# Nanobody variants against an Oceanobacillus AbrB/MazE/SpoVT protein

The target is an AbrB/MazE/SpoVT family DNA-binding domain-containing protein from Oceanobacillus.

Target sequence: MKCETITLPNKRDQLTNTGIICKLNKRMTITIPKKIRKRLSLMAGDEVAISMIAKSNELIIRKVIEDTLDNKMIINEKGAIRIPIELRRFLSLENGDLFLLNLKDHGPFISLKKLSK

Starting nanobody, numbered sequentially along the chain: QVQLVESGGGVVQTGDSLMLSCTVSGHIFSSNYVGWFRQTPRKQREFVAAIKWSDGSTIYGNSVKGRFTVSRDNAKNMVYLRMNSLKPEDTAVYFCAVDENQEDGDDVTLEFAYWGQGTQVTVSS

A model of the two together, with the target as the first chain:
């Protein structure tokens, strides 16, 4: 088998700034606004994968379409997603923390970037 | 209706300071945030800073933390952005914005829906 360097197109992650800021509440959940859920076809009861990018203080939320080792969570009836304790500890998340919500332009990916006080 | 007018933009040198002002016409709810975003031709709009109308609590984008300060004057319906240690990458059109949230709550998100026309800040090297 020939070893080839796979050259992906030189594209920057294209983030769509939504102007939306989400809050981590006392139940350690973040609610995704209805307009974002409708755009991404996310319904109550759907399973999402949550991962993190530590260097940018960022949570990545995506709809589960294949097996993954990422933490999987369920969107509740209010559109909220509980953030796993492992990720909360790693990113030092607390009640009241705020996140800038962006959309990645390559699929139904939600980026939540933690904001500073 | 809420209307926003930014002022104070201009051309400055690297390392300079500049203060932007935002005058909000109309009612600002206690639960609202008033914020600053910026836009360059090559990048999507970037969050800069915001302040909660009721208690003055602030949030900052990572690229400006420690250099920029947002503040408000409730009596004058004004919000300010003090920008220190300006760099060429701070060059942008700066927009003031107010979210449309009218209630506090655990499940509330902030959606900035009311925007000013913007003020240009240009930082020369």

All structures here are predicted, and every outcome is computed from their interfaces rather than measured.

## Y33W + L110P

What happens with tryptophan in CDR1 and proline in CDR3? Y33W + L110P is expected to hurt badly. In the starting design, Y33 only grazes the target's L98, while L110 lies against the target's I21 and pairs with its backbone. The variant cannot be placed reliably. Proline lacks the backbone NH used in strand pairing, a plausible cause, though tryptophan may contribute. The starting design remains the running best.

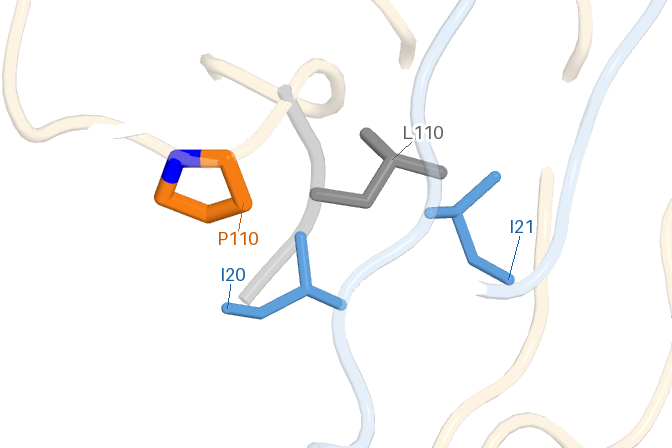
L110P beside the target's I20 and I21, with the old side chain gray, the new one orange and target residues blue. Here and below, any dashes link polar atoms that lie close in one sampled model; only those that persist from model to model count as bonds in the text.

## D107E + L110S

How does CDR3 take a longer acid and a small polar residue? D107E + L110S is expected to hurt severely and is dropped. D107 had formed a salt bridge with the target's R27, but no dependable binding geometry now emerges. Glutamate keeps the charge, so the likelier problem is that serine offers the target's I21 little hydrophobic surface.

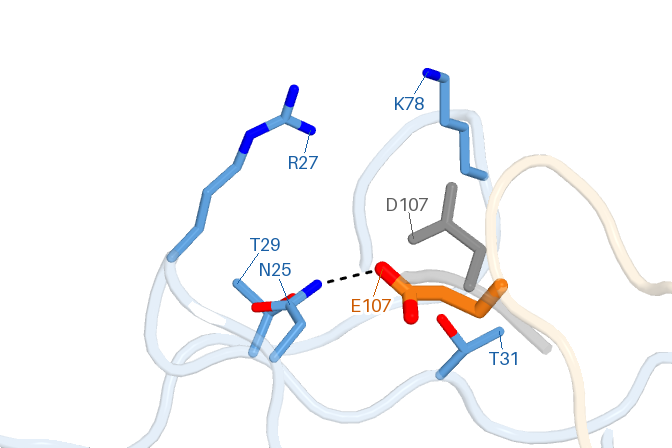
D107E with the target's N25, R27, T29, T31 and K78.

## V108A + L110R

What about trimming one CDR3 side chain and charging another? We expect V108A + L110R to hurt, so it is set aside. V108 had only brushed the target's K23, and the variant's position is uncertain. Arginine beside the target's nonpolar I21 seems a poor match, but alanine may share the blame.

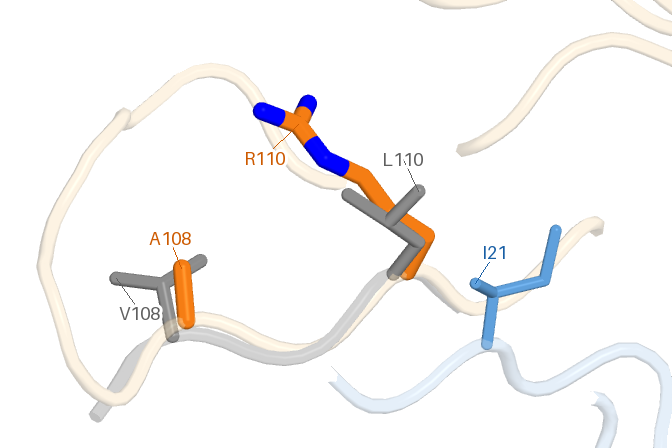
L110R and V108A with the target's I21.

## D107T + E111I

Can CDR3 spare these acids? D107T + E111I is expected to hurt and is not kept. Before the replacements, D107 pairs with the target's R27, and E111 rests on its I20 while forming a salt bridge with its helical K35. Afterwards, no convincing complex is predicted. Neither new residue is charged, which suggests that charge pairing matters at one or both sites.

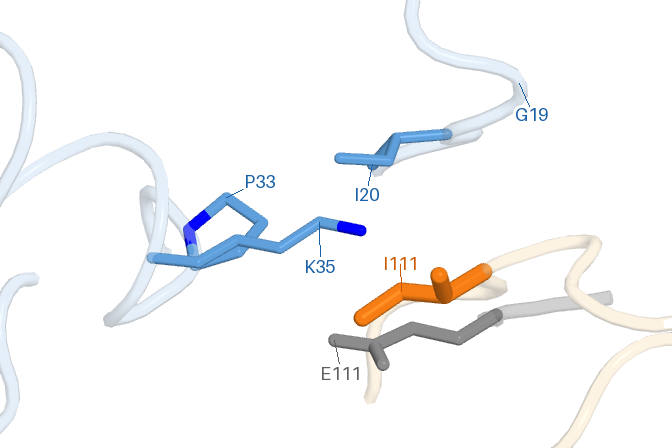
E111I among the target's G19, I20, P33 and K35.

## D106Y

Would an aromatic ring suit this CDR3 position? D106Y is expected to hurt, and the starting design stands. The aspartate had touched the target's N25 and formed salt bridges with its K26 and R27. With tyrosine, the binding mode is unresolved. Since this replacement comes alone, we can infer that the small acid suits that basic patch better in this design.

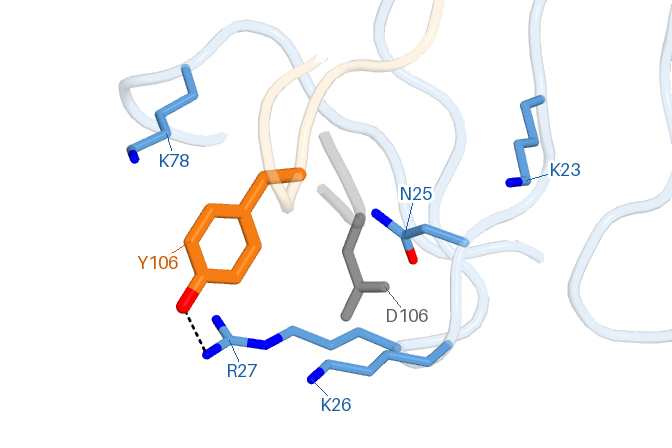
D106Y near the target's K23, N25, K26, R27 and K78.

## S31T + F112H

What follows from threonine in CDR1 and histidine in CDR3? S31T + F112H is expected to hurt greatly and is discarded. The binder's S31 had no lasting contact, whereas F112 hydrogen-bonded backbone to backbone with the target's G19 and leaned on its I21. The variant finds no trustworthy placement, perhaps because histidine is too polar for that spot.

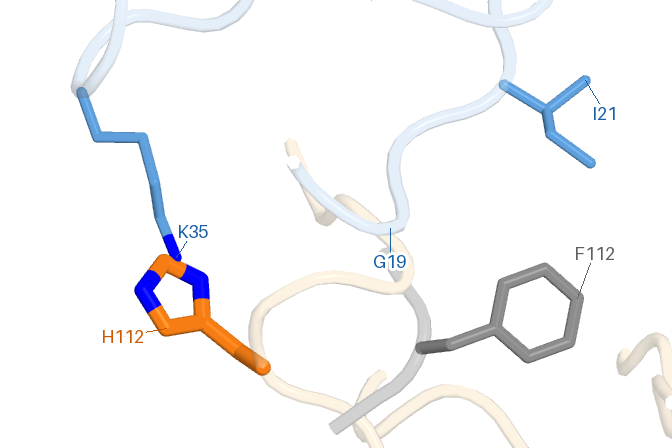
F112H, overlaid on the earlier design's pose, with the target's G19, I21 and K35.

## Y33D + F112W

How does an acid in CDR1 fare alongside a larger ring in CDR3? Y33D + F112W is also expected to hurt badly and goes no further. Neither Y33's light touch on the target's L98 nor F112's contacts can be followed into a credible complex. Tryptophan may crowd the target's G19 and I21, or aspartate may sit poorly near leucine.

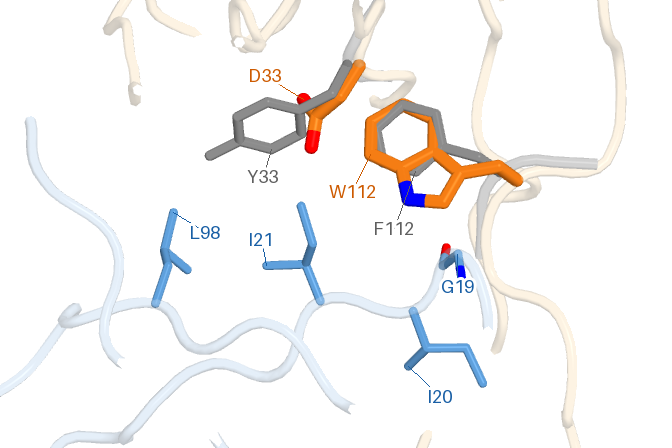
F112W and Y33D, overlaid on the earlier design's pose, with the target's G19, I20, I21 and L98.

## T109I

Does a more hydrophobic residue matter at this point in CDR3? T109I is expected to make little difference. Threonine touches the target's C22 and P33, while isoleucine touches its T31 and P33. Both side chains branch at the beta carbon, and the exchange of neighbors appears roughly even. The starting design is retained.

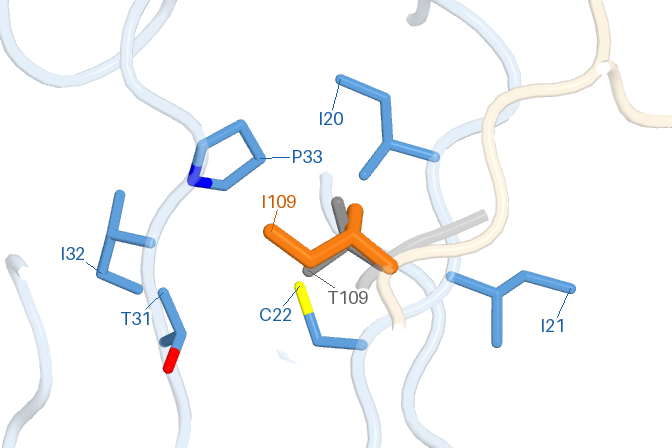
T109I with the target's I20, I21, C22, T31, I32 and P33.

## L110I + E111D

What do a leucine isomer and a shorter acid do in CDR3? L110I + E111D is expected to help, and it becomes the running best. I110 keeps the backbone pairing and side-chain contact with the target's I21, and D111 still meets its I20 and K35. The binder's F112 settles against the target's G19, while the binder's Y60 and G105 lose backbone hydrogen bonds.

Isoleucine favors strand conformations, and aspartate holds its charge on a less flexible arm. Either could steady this segment, but the contacts alone do not explain the gain.

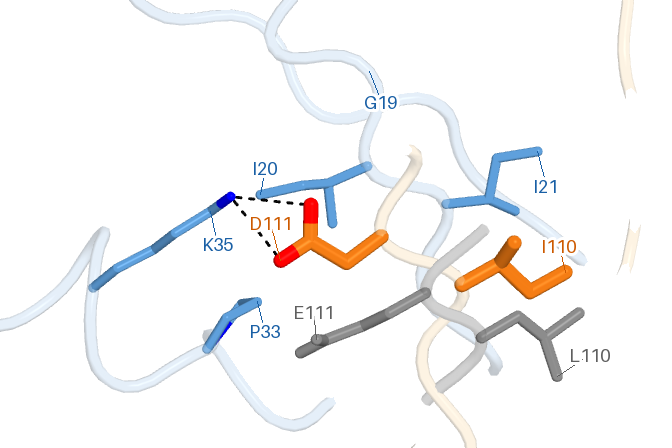
E111D and L110I with the target's G19, I20, I21, P33 and K35.

## N101P + V108T

How does CDR3 respond to a proline and an added hydroxyl? We expect N101P + V108T to help, and both replacements join the running best. Position 101 has no persistent target contact before or after. Where V108 had skimmed the target's K23, T108 pairs with its backbone. The binder's N62 also reaches the target's L115, although D106 loses its salt bridge to the target's K26.

Longer strand pairing could account for the gain, as could proline stiffening the loop. This variant cannot separate them.

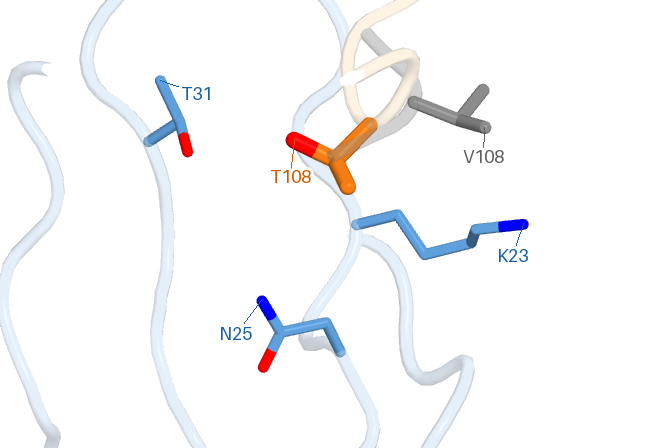
V108T beside the target's K23, N25 and T31.

## T108N + I110W

What if CDR3 carries an amide and a bulky ring here? T108N + I110W is expected to hurt heavily, leaving the running best unchanged. Both positions keep their backbone pairing. N108 adds a further hydrogen bond to the target's K23, and W110 spreads from the target's I21 onto K23 and L98. Meanwhile, the binder's framework residues Q44 and K65 lose hydrogen bonds to the target's T16 and S116, respectively. Added bulk may disturb the overall seating, so more local contact need not mean a better design.

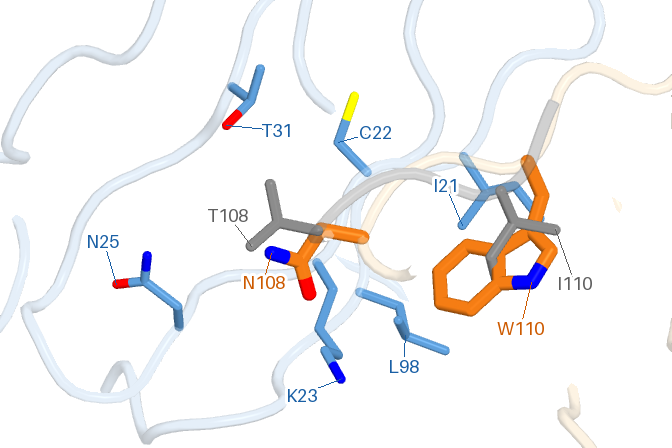
I110W and T108N with the target's I21, C22, K23, N25, T31 and L98.

## I110F + F112L

Can aromatic and aliphatic side chains trade places in CDR3? I110F + F112L is expected to hurt severely and is abandoned. I110 and F112 had paired with and rested against the target's I21 and G19, respectively, but the variant has no well-defined docking. Both positions remain hydrophobic, so shape probably matters too.

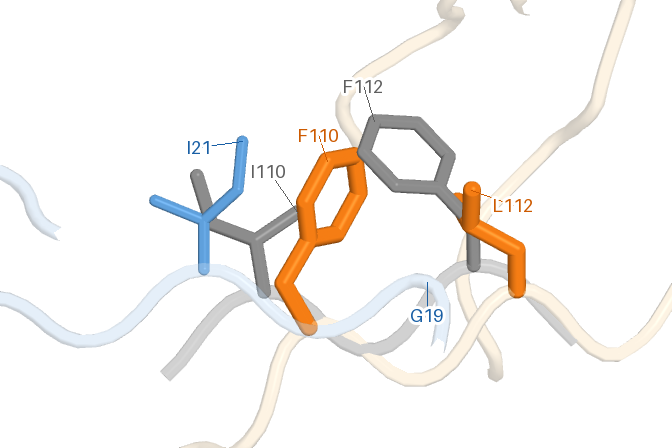
I110F and F112L, overlaid on the earlier design's pose, with the target's G19 and I21.

## D111H

Can histidine stand in for this CDR3 aspartate? D111H is expected to hurt a great deal, so aspartate stays. Histidine still touches the target's I20, but the salt bridge with its K35 disappears, and the binder's Q44, N62 and K65 lose contacts too. This lone replacement is the clearest evidence that position 111 benefits from a negative charge.

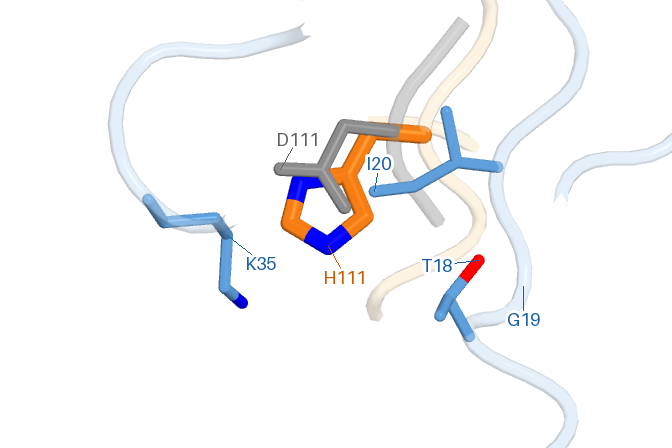
D111H with the target's T18, G19, I20 and K35.

## I110M + D111Q

Would longer, uncharged side chains serve in CDR3? A large loss is predicted: I110M + D111Q is expected to hurt and is left behind. The earlier contacts with the target's I20, I21 and K35 give way to an uncertain arrangement. Glutamine cannot form the salt bridge, and flexible methionine may support the strand less well than isoleucine.

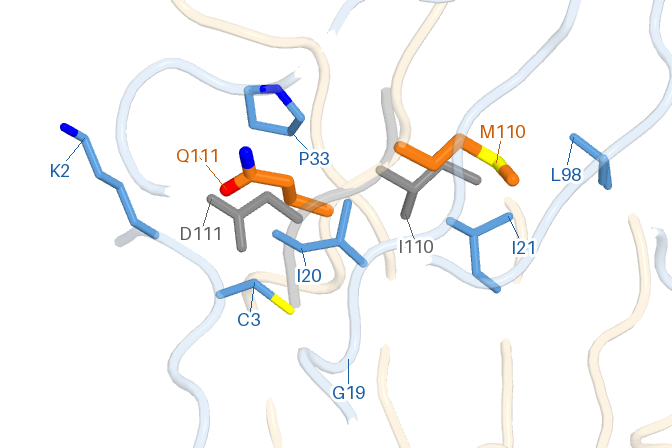
I110M and D111Q with target residues including G19, I20, I21, P33 and L98.

## D104E + F112A

What comes of lengthening an acid and removing a ring in CDR3? D104E + F112A is expected to hurt badly and is not adopted. D104 had no stable target contact, while F112 lay against the target's G19. The variant cannot be positioned with confidence, probably because alanine leaves that surface uncovered, though the glutamate is not tested alone.

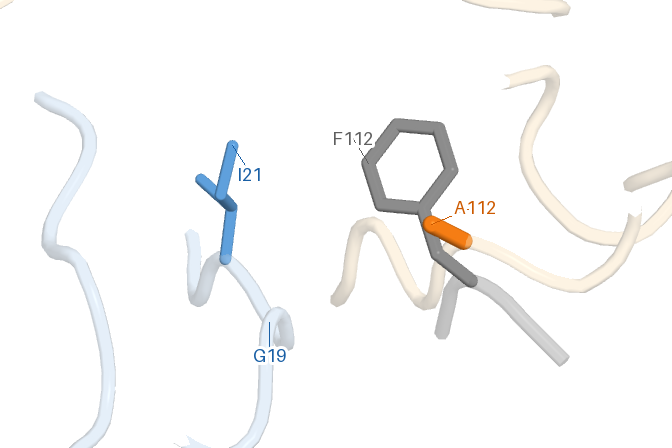
F112A beside the target's G19 and I21.

## D106H + F112Y

How do histidine and tyrosine fare together in CDR3? We expect D106H + F112Y to hurt greatly, and the running best holds. Position 106 now has no steady contact with either side chain. Y112 loses phenylalanine's backbone pairing with the target's G19 and only grazes it. The binder shifts, with its E103 gaining a salt bridge to the target's K34. The added hydroxyl may be hard to accommodate, although histidine could also alter the loop.

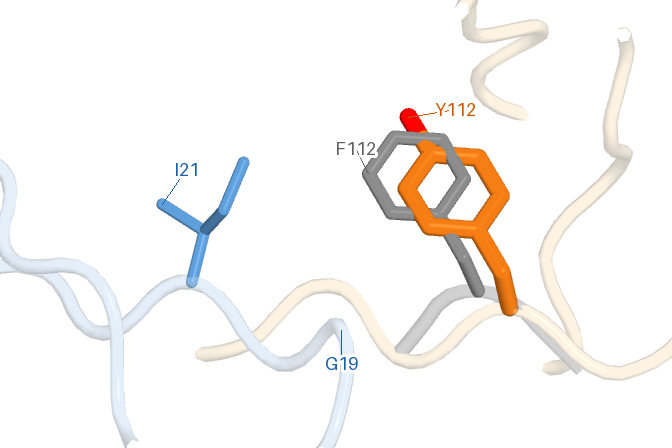
F112Y beside the target's G19 and I21.

## I59N

What does a polar residue do in place of this CDR2 isoleucine? I59N is expected to help and enters the running best. Isoleucine touched the target's L98, and asparagine touches both L98 and L115. The binder's Y33 also closes onto L98. On the other hand, its K52 approaches the target's like-charged K23, and its Q44 and N62 lose some contacts. Asparagine may let the surfaces settle together, but these mixed changes give no clear explanation.

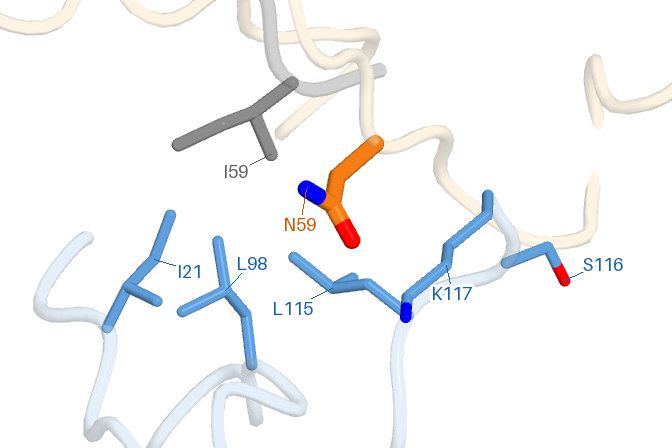
I59N with the target's I21, L98, L115, S116 and K117.

## T58W + D107L

Do larger hydrophobic residues suit CDR2 and CDR3 here? T58W + D107L is expected to hurt severely and is not carried forward. T58 had only skirted the target's S116 and K117, and D107 its K23. No reliable complex is predicted for the variant. Nonpolar bulk may suit these polar margins poorly, but such faint contacts explain little.

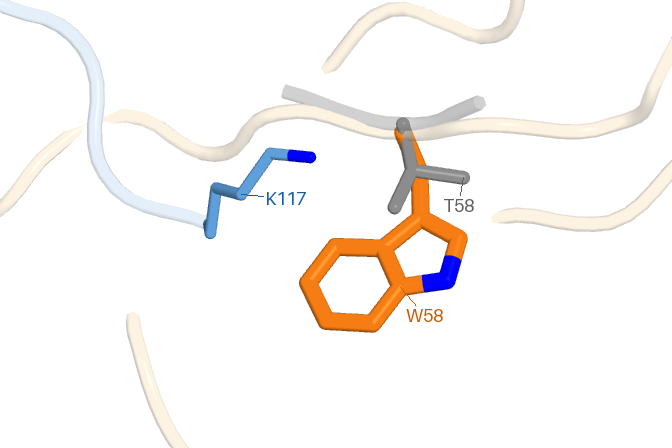
T58W beside the target's K117.

## The resulting nanobody

Which design is best overall? It carries I59N + N101P + V108T + L110I + E111D, has a confidently modelled interface, and is predicted to bind far better than the start.

Its sequence is: QVQLVESGGGVVQTGDSLMLSCTVSGHIFSSNYVGWFRQTPRKQREFVAAIKWSDGSTNYGNSVKGRFTVSRDNAKNMVYLRMNSLKPEDTAVYFCAVDEPQEDGDDTTIDFAYWGQGTQVTVSS

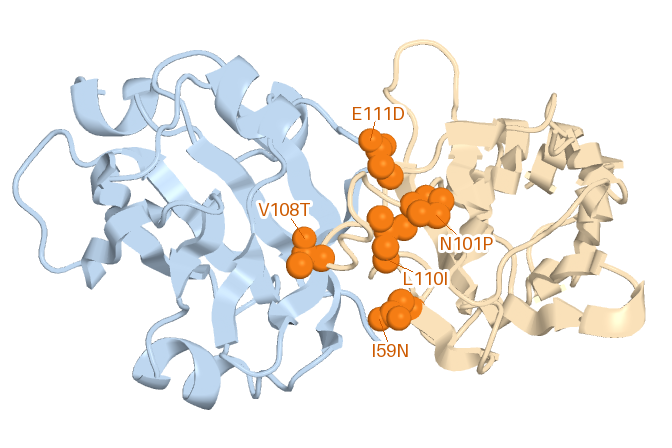
The whole final complex, with the target pale blue, the binder pale orange and side chains that differ from the start as orange spheres.

## What this target wants from a binder

The predictions favor a CDR3 that runs along the target's I20–K23 strand, with the binder's T108 and I110 pairing backbones with K23 and I21. They favor a compact, branched hydrophobic residue at binder position 110, an acid facing the target's K35 at 111, and phenylalanine at 112, which finally rests on the target's I21. Position 109 accepts threonine or isoleucine. Aspartate at 111, isoleucine at 110, threonine at 108 and proline at 101 are supported only as members of pairs.

Beyond CDR3, asparagine is favored over isoleucine at 59, next to the target's L98 and L115. The framework also carries the modelled interface, though it is never varied. Its aromatic F37 covers the target's G19, and F47 covers I21, L100 and L115. The binder's Q44 and R45 hydrogen-bond to the target's L15–N17 loop, and Y60 and K65 to its S116–K117 tail.

The predictions disfavor removing the charge at 111. They also disfavor every variant with proline, a polar residue, methionine or an aromatic ring at 110, and every variant replacing F112, although these all involve a second replacement. Preserving backbone pairing and side-chain fit appears to count for more than adding bulk.